# Fitting an antibody to the toxin RelE

A phenylalanine stands on a helix of RelE, an oily ring among charged and polar neighbors. It is the landmark of the site explored here, which also takes in a nearby strand and the protein's N-terminus. The target, RelE, is a bacterial addiction module toxin, and the binder is an antibody Fv.

Target sequence: MVMYKLDFSGQGKKCLQLLDREIGQRIFDKLKWLIENVGSVEHLQLKGKYSGLYKLKVGAYRVIYEIDHNKKVITVHKIGHRRDIYK

Starting binder: VH: QVQLVQSGAEVRKPGASVTVSCKTSGYTFTDFWIVWVRQAPGQGLEWMGVINPSNGETYFAQKFKGRVTLTRDTSTSTVFMELSSLRSDDTAIYYCARDLSPIPSSGYNGSFEFWGQGTLVTVSS VL: DIVMTQSPLSLPVTPGEAASISCRSSQSLLKNEIFNLLDWYLQKPGQSPQLLIYLAWFRNTGVPHRFSGSGSGTEFTLKISRVEAEDVGVYYCMQGLSLPTFGQGTKVEIK

Predicted structure:
Amino acid sequence: MVMYKLDFSGQGKKCLQLLDREIGQRIFDKLKWLIENVGSVEHLQLKGKYSGLYKLKVGAYRVIYEIDHNKKVITVHKIGHRRDIYK
Amino acid sequence: QVQLVQSGAEVRKPGASVTVSCKTSGYTFTDFWIVWVRQAPGQGLEWMGVINPSNGETYFAQKFKGRVTLTRDTSTSTVFMELSSLRSDDTAIYYCARDLSPIPSSGYNGSFEFWGQGTLVTVSS
Amino acid sequence: DIVMTQSPLSLPVTPGEAASISCRSSQSLLKNEIFNLLDWYLQKPGQSPQLLIYLAWFRNTGVPHRFSGSGSGTEFTLKISRVEAEDVGVYYCMQGLSLPTFGQGTKVEIK
Repeated sequence: MVMYKLDFSGQGKKCLQLLDREIGQRIFDKLKWLIENVGSVEHLQLKGKYSGLYKLKVGAYRVIYEIDHNKKVITVHKIGHRRDIYK
Repeated sequence: QVQLVQSGAEVRKPGASVTVSCKTSGYTFTDFWIVWVRQAPGQGLEWMGVINPSNGETYFAQKFKGRVTLTRDTSTSTVFMELSSLRSDDTAIYYCARDLSPIPSSGYNGSFEFWGQGTLVTVSS
Repeated sequence: DIVMTQSPLSLPVTPGEAASISCRSSQSLLKNEIFNLLDWYLQKPGQSPQLLIYLAWFRNTGVPHRFSGSGSGTEFTLKISRVEAEDVGVYYCMQGLSLPTFGQGTKVEIK
């Protein structure tokens, strides 16, 4: 099982900076789990505007991410409350 | 579960060499870099160097260049640290640790989450 | 080399009190605009070091919530909101921006 690497887009970095620390901790814990388990996880695919991307559920929050299987990189594009993140 | 198990204590005379092994289990050996850190009696932690087990690539703190050799055996999931030209101030506990850098693209050399139990090397005349 | 300077070097505490440890680096540890490449480790008596905080802010798996990290750039703080007897040991900061270097350590002990 090969570990993937974690990266952040410009928007992903901005989202992370704005998070409450406790929420940020929980999201980072889940992201660490995700990069260690890419091959065994059922990745939840998004449609429409975010077609080709995936979501990670962390309580009431969602992380929108991209997988590059060739470079073995997961890129976080957006983080937000499920109520707000798709708009 | 991830484990790093080190070889036993060693006693050497000045001028000799010593090799400490670090056997890993519970994960894919080649996926993570292995660092070496030492601690002289009553002193702080000192980072020595790192090896990438997948290809054998190594980096060392300037203080140890030329005296430390890191190698690995992928068939036994084991890393070896050899320290040569020993002096009495090399007496220390030597630790191996697994480097999990959650943001590797940043060049981060940290997150030593799992450590070996330590190996005491005593250098005395 | 990046020099890491901790203060205080010795910190006697009463159980239940808060404790605060500072770490200063000789150059900024901020990378990619948001990642402060700094770890905190605890070495309990007779034990191997254990990772407490990575990237200045984030607790390692299993680390109690009474531990928190803060700071950015060149100045960082580890706080323990209510010190317990099991928190005794030596605390080290470490920079991971280049070849790692540790601070001198801060010995926390019950008085």

Every structure and outcome here is computed, with no binding experiment behind it. Binder residues carry H: or L: for the heavy or light chain, target residues have no prefix, and numbering is sequential along each chain. Each variant is compared with its parent, the best design so far.

## 1. H:I103L

H:I103, in CDR-H3, rests against the target's L6 and that landmark phenylalanine, F28. With leucine here, the binder is expected to bind as avidly as the parent. Leucine keeps both contacts and adds F8, but reshaping this hydrophobic side chain seems to matter little. The parent stays.

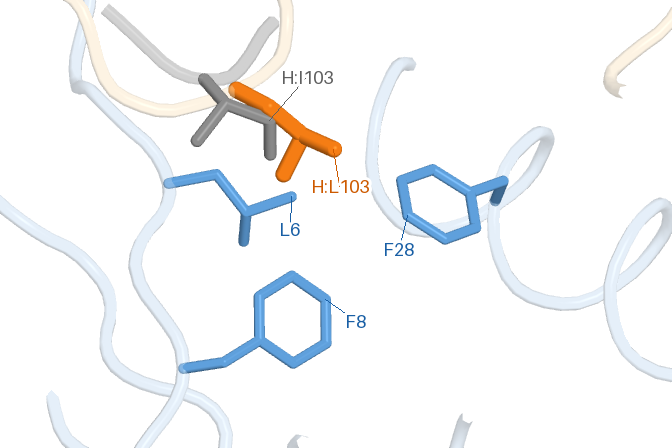
H:I103L, with the old side chain gray, the new one orange, and target residues L6, F8 and F28 blue. Here and below, any dashes link polar atoms that lie close in one sampled model; some don't hold up in repeat predictions, and the text doesn't count them.

## 2. H:L100M

Earlier in the same loop, H:L100 lies against M3 and K32. With methionine in its place, the binder outperforms the parent in the prediction. The longer, flexible side chain also reaches E36, and H:D31 picks up V2, though which change matters is unclear. H:L100M is carried forward.

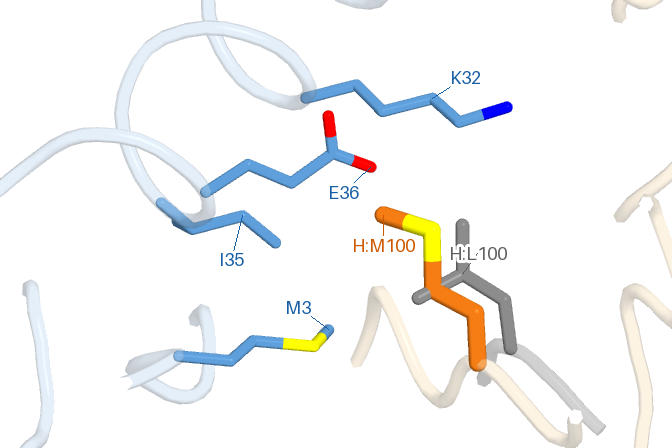
H:L100M beside target residues M3, K32, I35 and E36.

## 3. H:D31G

H:D31, in CDR-H1, touches V2 and hydrogen-bonds to the backbone of M3. Glycine here is predicted to be on par with the parent. Without a side chain, the position loses any steady hold on the target, which suggests those contacts contribute little. Aspartate stays.

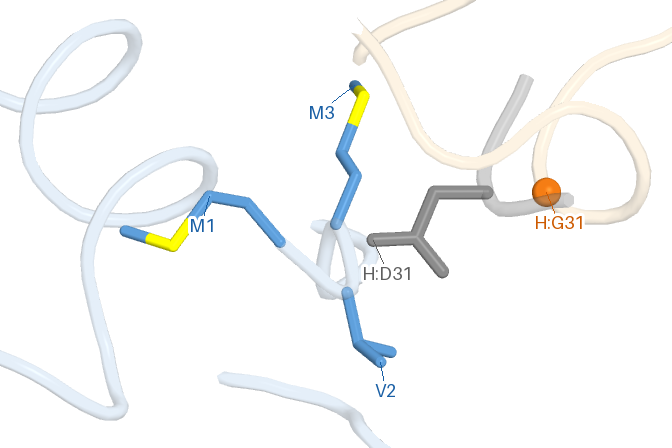
H:D31G beside target residues M1, V2 and M3.

## 4. H:I103L

In the current parent, H:I103 touches F8 and F28. Carrying leucine, the binder is probably no different from the parent in modelled strength. The leucine only grazes K5 and L6, so the aromatic contacts at this position look dispensable. The substitution is set aside.

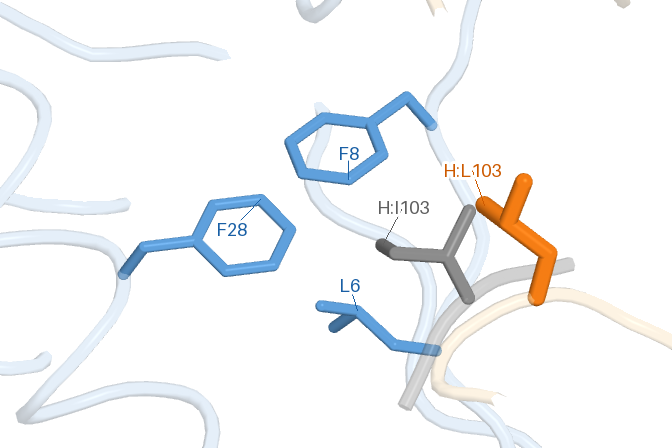
H:I103L with target residues L6, F8 and F28.

## 5. L:I34N

L:I34, in CDR-L1, nestles against the helical residues K13, L16 and Q17. The binder with asparagine is expected to bind less avidly than the parent. Its placement is too uncertain to read contacts from. A polar amide plausibly makes a poor partner for L16 and the carbon stems of its neighbors. Isoleucine stays.

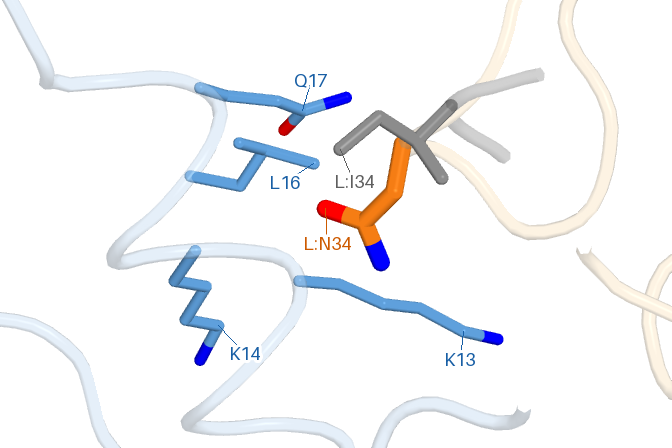
L:I34N with target residues K13, K14, L16 and Q17.

## 6. H:M100P

H:M100 spans M3, K32 and E36. With proline substituted, the binder is computed to perform like the parent, which stays.

Proline keeps only M3, H:I103 leaves F8 and F28, and H:D31 loses its bond to M3. Meanwhile H:S105 meets K5, H:S106 hydrogen-bonds to D7, and H:Y108 pairs backbones with L6. The loop appears to compensate along the target's strand, so reaching E36 seems optional.

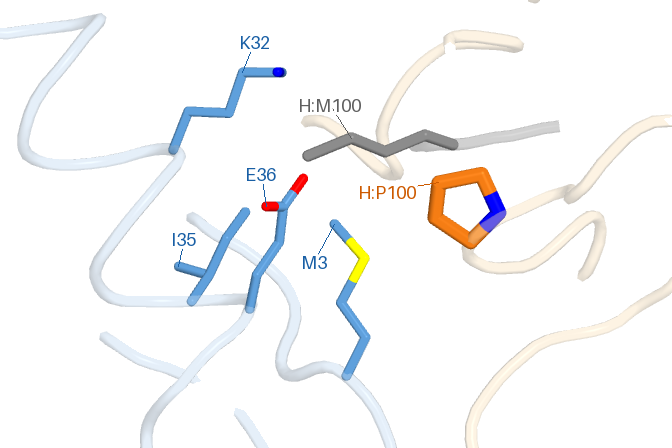
H:M100P with target residues M3, K32, I35 and E36.

## 7. L:F58R

L:F58, in CDR-L2, lies across G24, Q25 and F28. Arginine here makes a far poorer predicted binder than the parent, and is dropped. No reliable bound arrangement emerges. Glycine and phenylalanine offer a largely nonpolar surface, where burying a charge is probably costly.

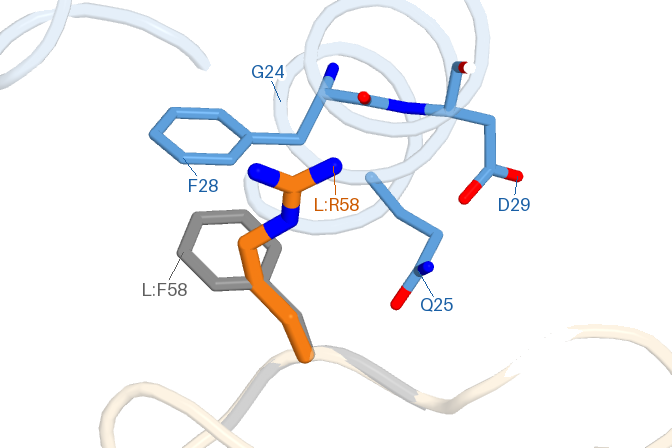
L:F58R, laid onto the parent's pose, with target residues G24, Q25, F28 and D29.

## 8. L:Y54D

The framework residue L:Y54 only brushes F28, D29 and K32. Carrying aspartate, the binder is predicted to be much weaker than the parent, and cannot be placed on the target with confidence. The new charge may repel D29, or the lost ring may have supported nearby loops. Tyrosine stays.

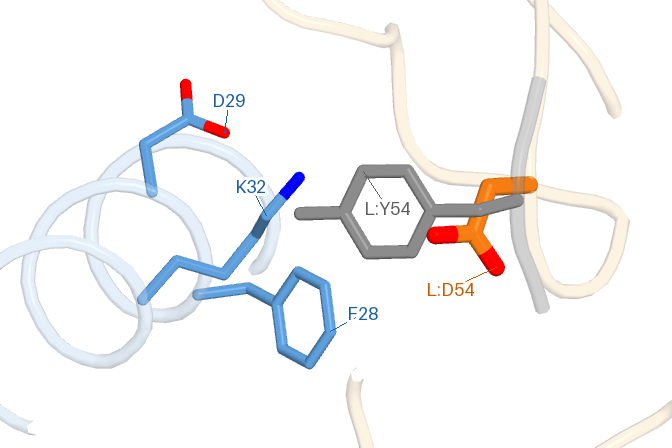
L:Y54D with target residues F28, D29 and K32.

## 9. H:T28W

H:T28, in CDR-H1, hydrogen-bonds to the backbone of M1. The binder with tryptophan is expected to bind as avidly as the parent. The ring leans on M1 in place of that bond. Chain ends are often mobile, which may explain why extra bulk neither helps nor hurts. The parent stays.

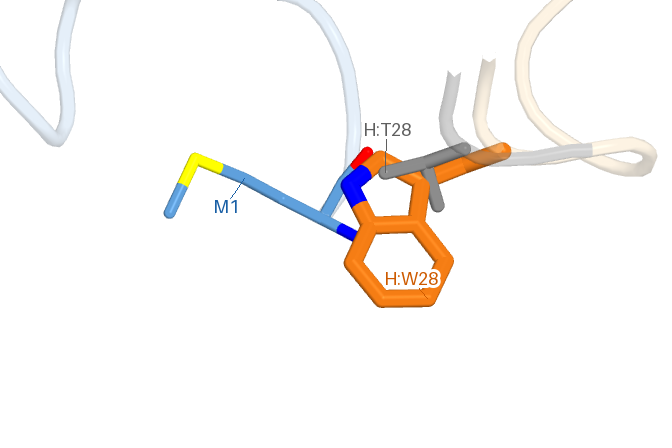
H:T28W next to the target's M1.

## 10. L:I34Y

L:I34 sits against K13, L16 and Q17. With tyrosine in its place, the binder underperforms the parent in the prediction. Tyrosine keeps L16 and Q17 but loses K13, and H:D31 loses its bond to M3. The ring is probably too bulky for this spot, and it is not kept.

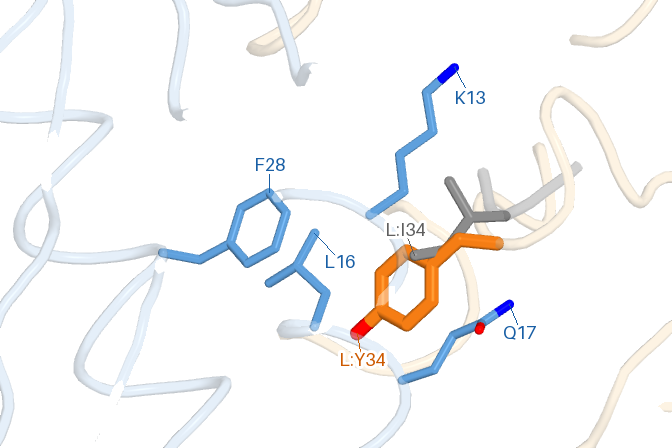
L:I34Y with target residues K13, L16, Q17 and F28.

## 11. H:T28V

Valine resembles H:T28 in shape but lacks its hydroxyl; the threonine bonds to the M1 backbone. The predicted result is a binder on par with the parent, which stays. Valine touches M1, while H:P102 gains a backbone hydrogen bond with L6 and H:P104 settles against that same residue, all without evident net benefit.

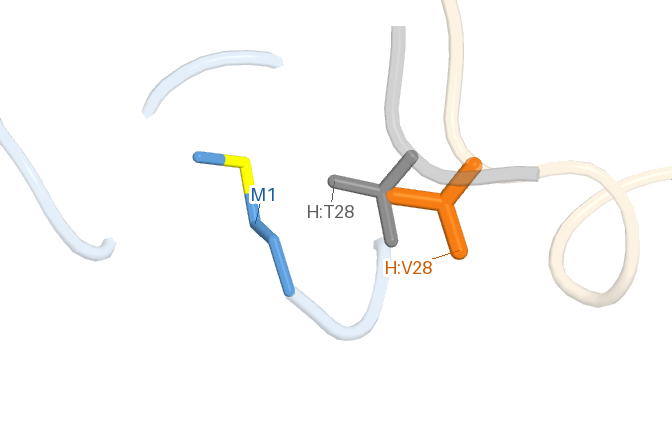
H:T28V next to the target's M1.

## 12. H:P102L

H:P102, in CDR-H3, makes only glancing contact with L6 and I35. Carrying leucine, the binder is predicted to be much stronger than the parent, and becomes the new parent.

Leucine presses against K32 and I35 and pairs backbones with L6. Elsewhere, H:S101 hydrogen-bonds to K5, H:P104 meets L6, and L:E33 forms a salt bridge with K13. H:T28 and H:D31 give up their N-terminal hydrogen bonds, and H:M100 leaves M3. Variant 11 gains a backbone bond at this position without improving, so the likelier cause is leucine's reach toward I35, perhaps helped by releasing proline's constraint on the loop.

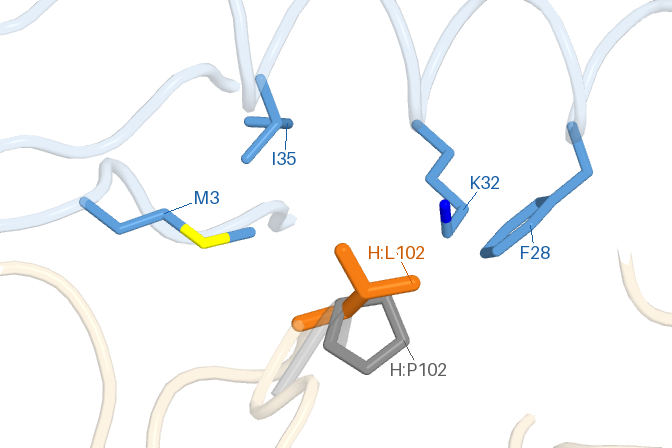
H:P102L with target residues M3, F28, K32 and I35.

## 13. L:F58L

L:F58 now rests on Q25 and F28. The binder with leucine is expected to bind more avidly than the parent. Leucine keeps both contacts, and neighboring L:W57 now reaches F28 too. A smaller side chain that remains nonpolar, unlike arginine, may let the loop settle closer. L:F58L is carried forward.

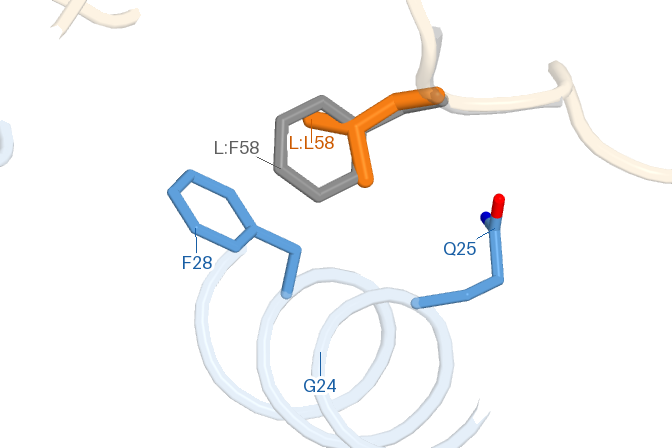
L:F58L with target residues G24, Q25 and F28.

## 14. H:I103L

In this parent, H:I103 merely skims K5 and L6. With leucine, the binder is computed to perform like the parent. Leucine is just as loosely engaged. L:F35 gains L16, while contacts lapse between H:S101 and K5, L:I34 and F8, and L:W57 and F28. That last contact is therefore unlikely to explain variant 13 alone. Isoleucine stays.

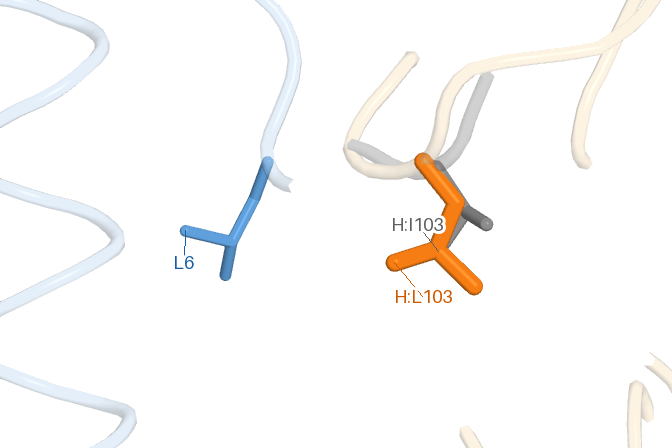
H:I103L next to the target's L6.

## 15. H:D31N

H:D31 now lies against M3. Asparagine, its neutral counterpart, is predicted to leave the binder on par with the parent. It touches M1 and M3 only lightly. As with glycine, losing the charge seems unimportant, and the parent stays.

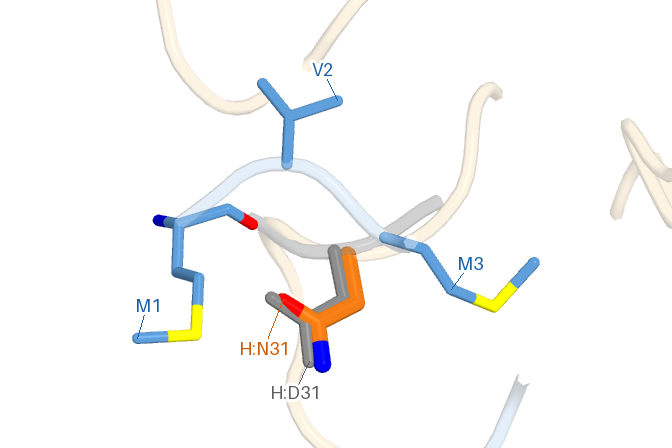
H:D31N with target residues M1, V2 and M3.

## 16. L:Y54D

L:Y54 now sits at the fringe of D29 and K32. Carrying aspartate, the binder is predicted to be far weaker than the parent, and is discarded.

Aspartate finds no stable partner. H:S101 and L:N32 lose hydrogen bonds to K5 and K13, respectively, although H:M100 gains M3, L:F35 gains L16, and H:E113 escapes the like charge of E36. These mixed shifts hardly explain so large a drop; repulsion from D29 or lost loop support remains plausible.

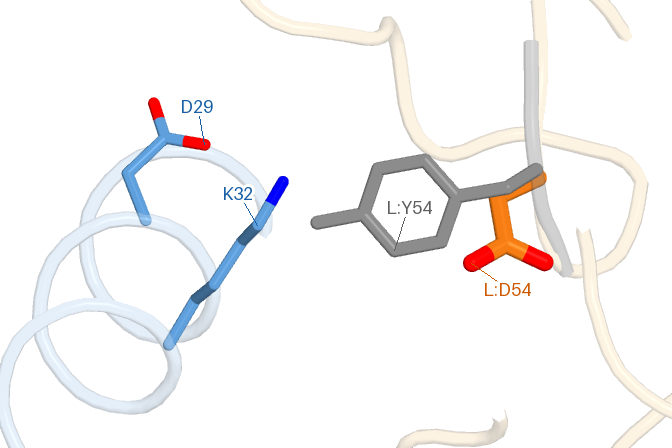
L:Y54D with target residues D29 and K32.

## 17. L:I34V

L:I34 currently touches F8, K13 and Q17. The binder with valine is expected to bind as avidly as the parent, which stays. Valine holds K13 and Q17 and trades F8 for L16. Unlike asparagine or tyrosine, it is both compact and hydrophobic, which appears to suit this spot.

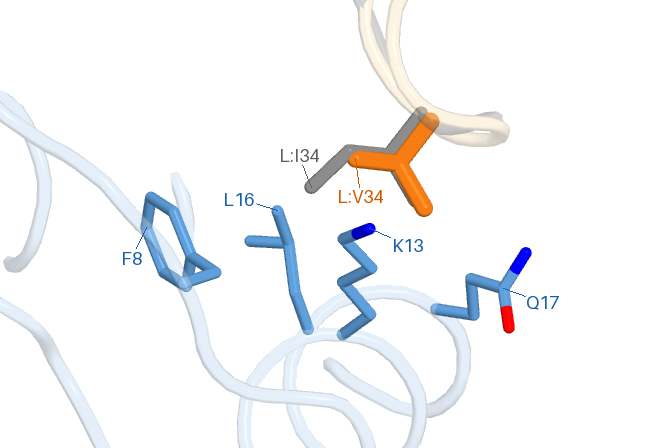
L:I34V with target residues F8, K13, L16 and Q17.

## 18. H:P104K

H:P104, in CDR-H3, lies along K5 and L6. With lysine, the binder performs like the parent in the prediction. Lysine touches K5, D7 and V73 and pairs backbones with L6. H:L102 gains K32, H:I103 gains L6 and L:F35 gains L16, but L:R59 loses its salt bridge to E22. That loss, or added flexibility, may offset the gains. Proline stays.

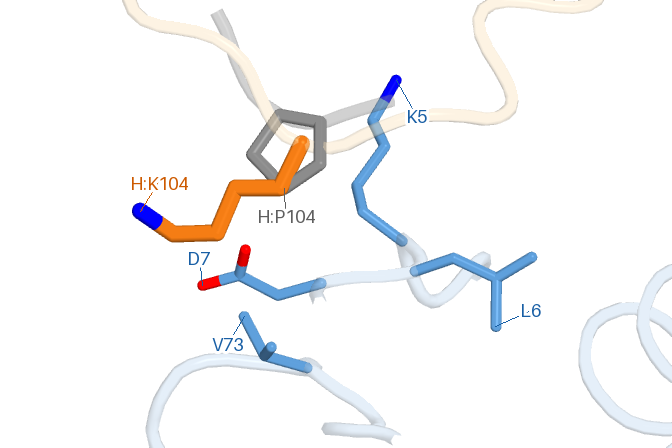
H:P104K with target residues K5, L6, D7 and V73.

## What RelE wants from a binder

The best design is variant 13, combining H:L100M, H:P102L and L:F58L. It is predicted to bind far better than the starting antibody, with a confidently modelled interface.

Final binder: VH: QVQLVQSGAEVRKPGASVTVSCKTSGYTFTDFWIVWVRQAPGQGLEWMGVINPSNGETYFAQKFKGRVTLTRDTSTSTVFMELSSLRSDDTAIYYCARDMSLIPSSGYNGSFEFWGQGTLVTVSS VL: DIVMTQSPLSLPVTPGEAASISCRSSQSLLKNEIFNLLDWYLQKPGQSPQLLIYLAWLRNTGVPHRFSGSGSGTEFTLKISRVEAEDVGVYYCMQGLSLPTFGQGTKVEIK

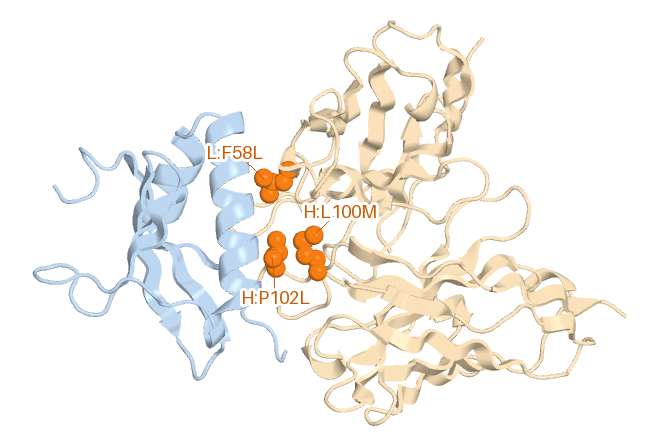
The final complex, with the target pale blue, the binder pale orange, and side chains that differ from the start as orange spheres.

The predictions favor moderately sized aliphatic side chains against the target's helices: leucine at H:102 to reach I35, leucine at L:58 over Q25 and F28, and isoleucine or valine at L:34 beside K13 and Q17. They also favor keeping L:Y54, despite its faint contacts. At H:100, methionine beats leucine and proline matches methionine, for reasons the contacts leave open.

In the final model, L:F35 and L:W57 also meet F28, CDR-H3 pairs with the strand at L6, and salt bridges join H:E113 to K32, L:E33 to K13 and L:R59 to E22. Those aromatic and charged binder residues are never substituted, so their individual worth is unknown. The substitutions tried at H:28, H:31, H:103 and H:104 make little predicted difference, even when they add contacts.

The predictions argue against asparagine or bulky tyrosine at L:34, and most strongly against putting charge near F28 and D29, whether arginine at L:58 or aspartate at L:54.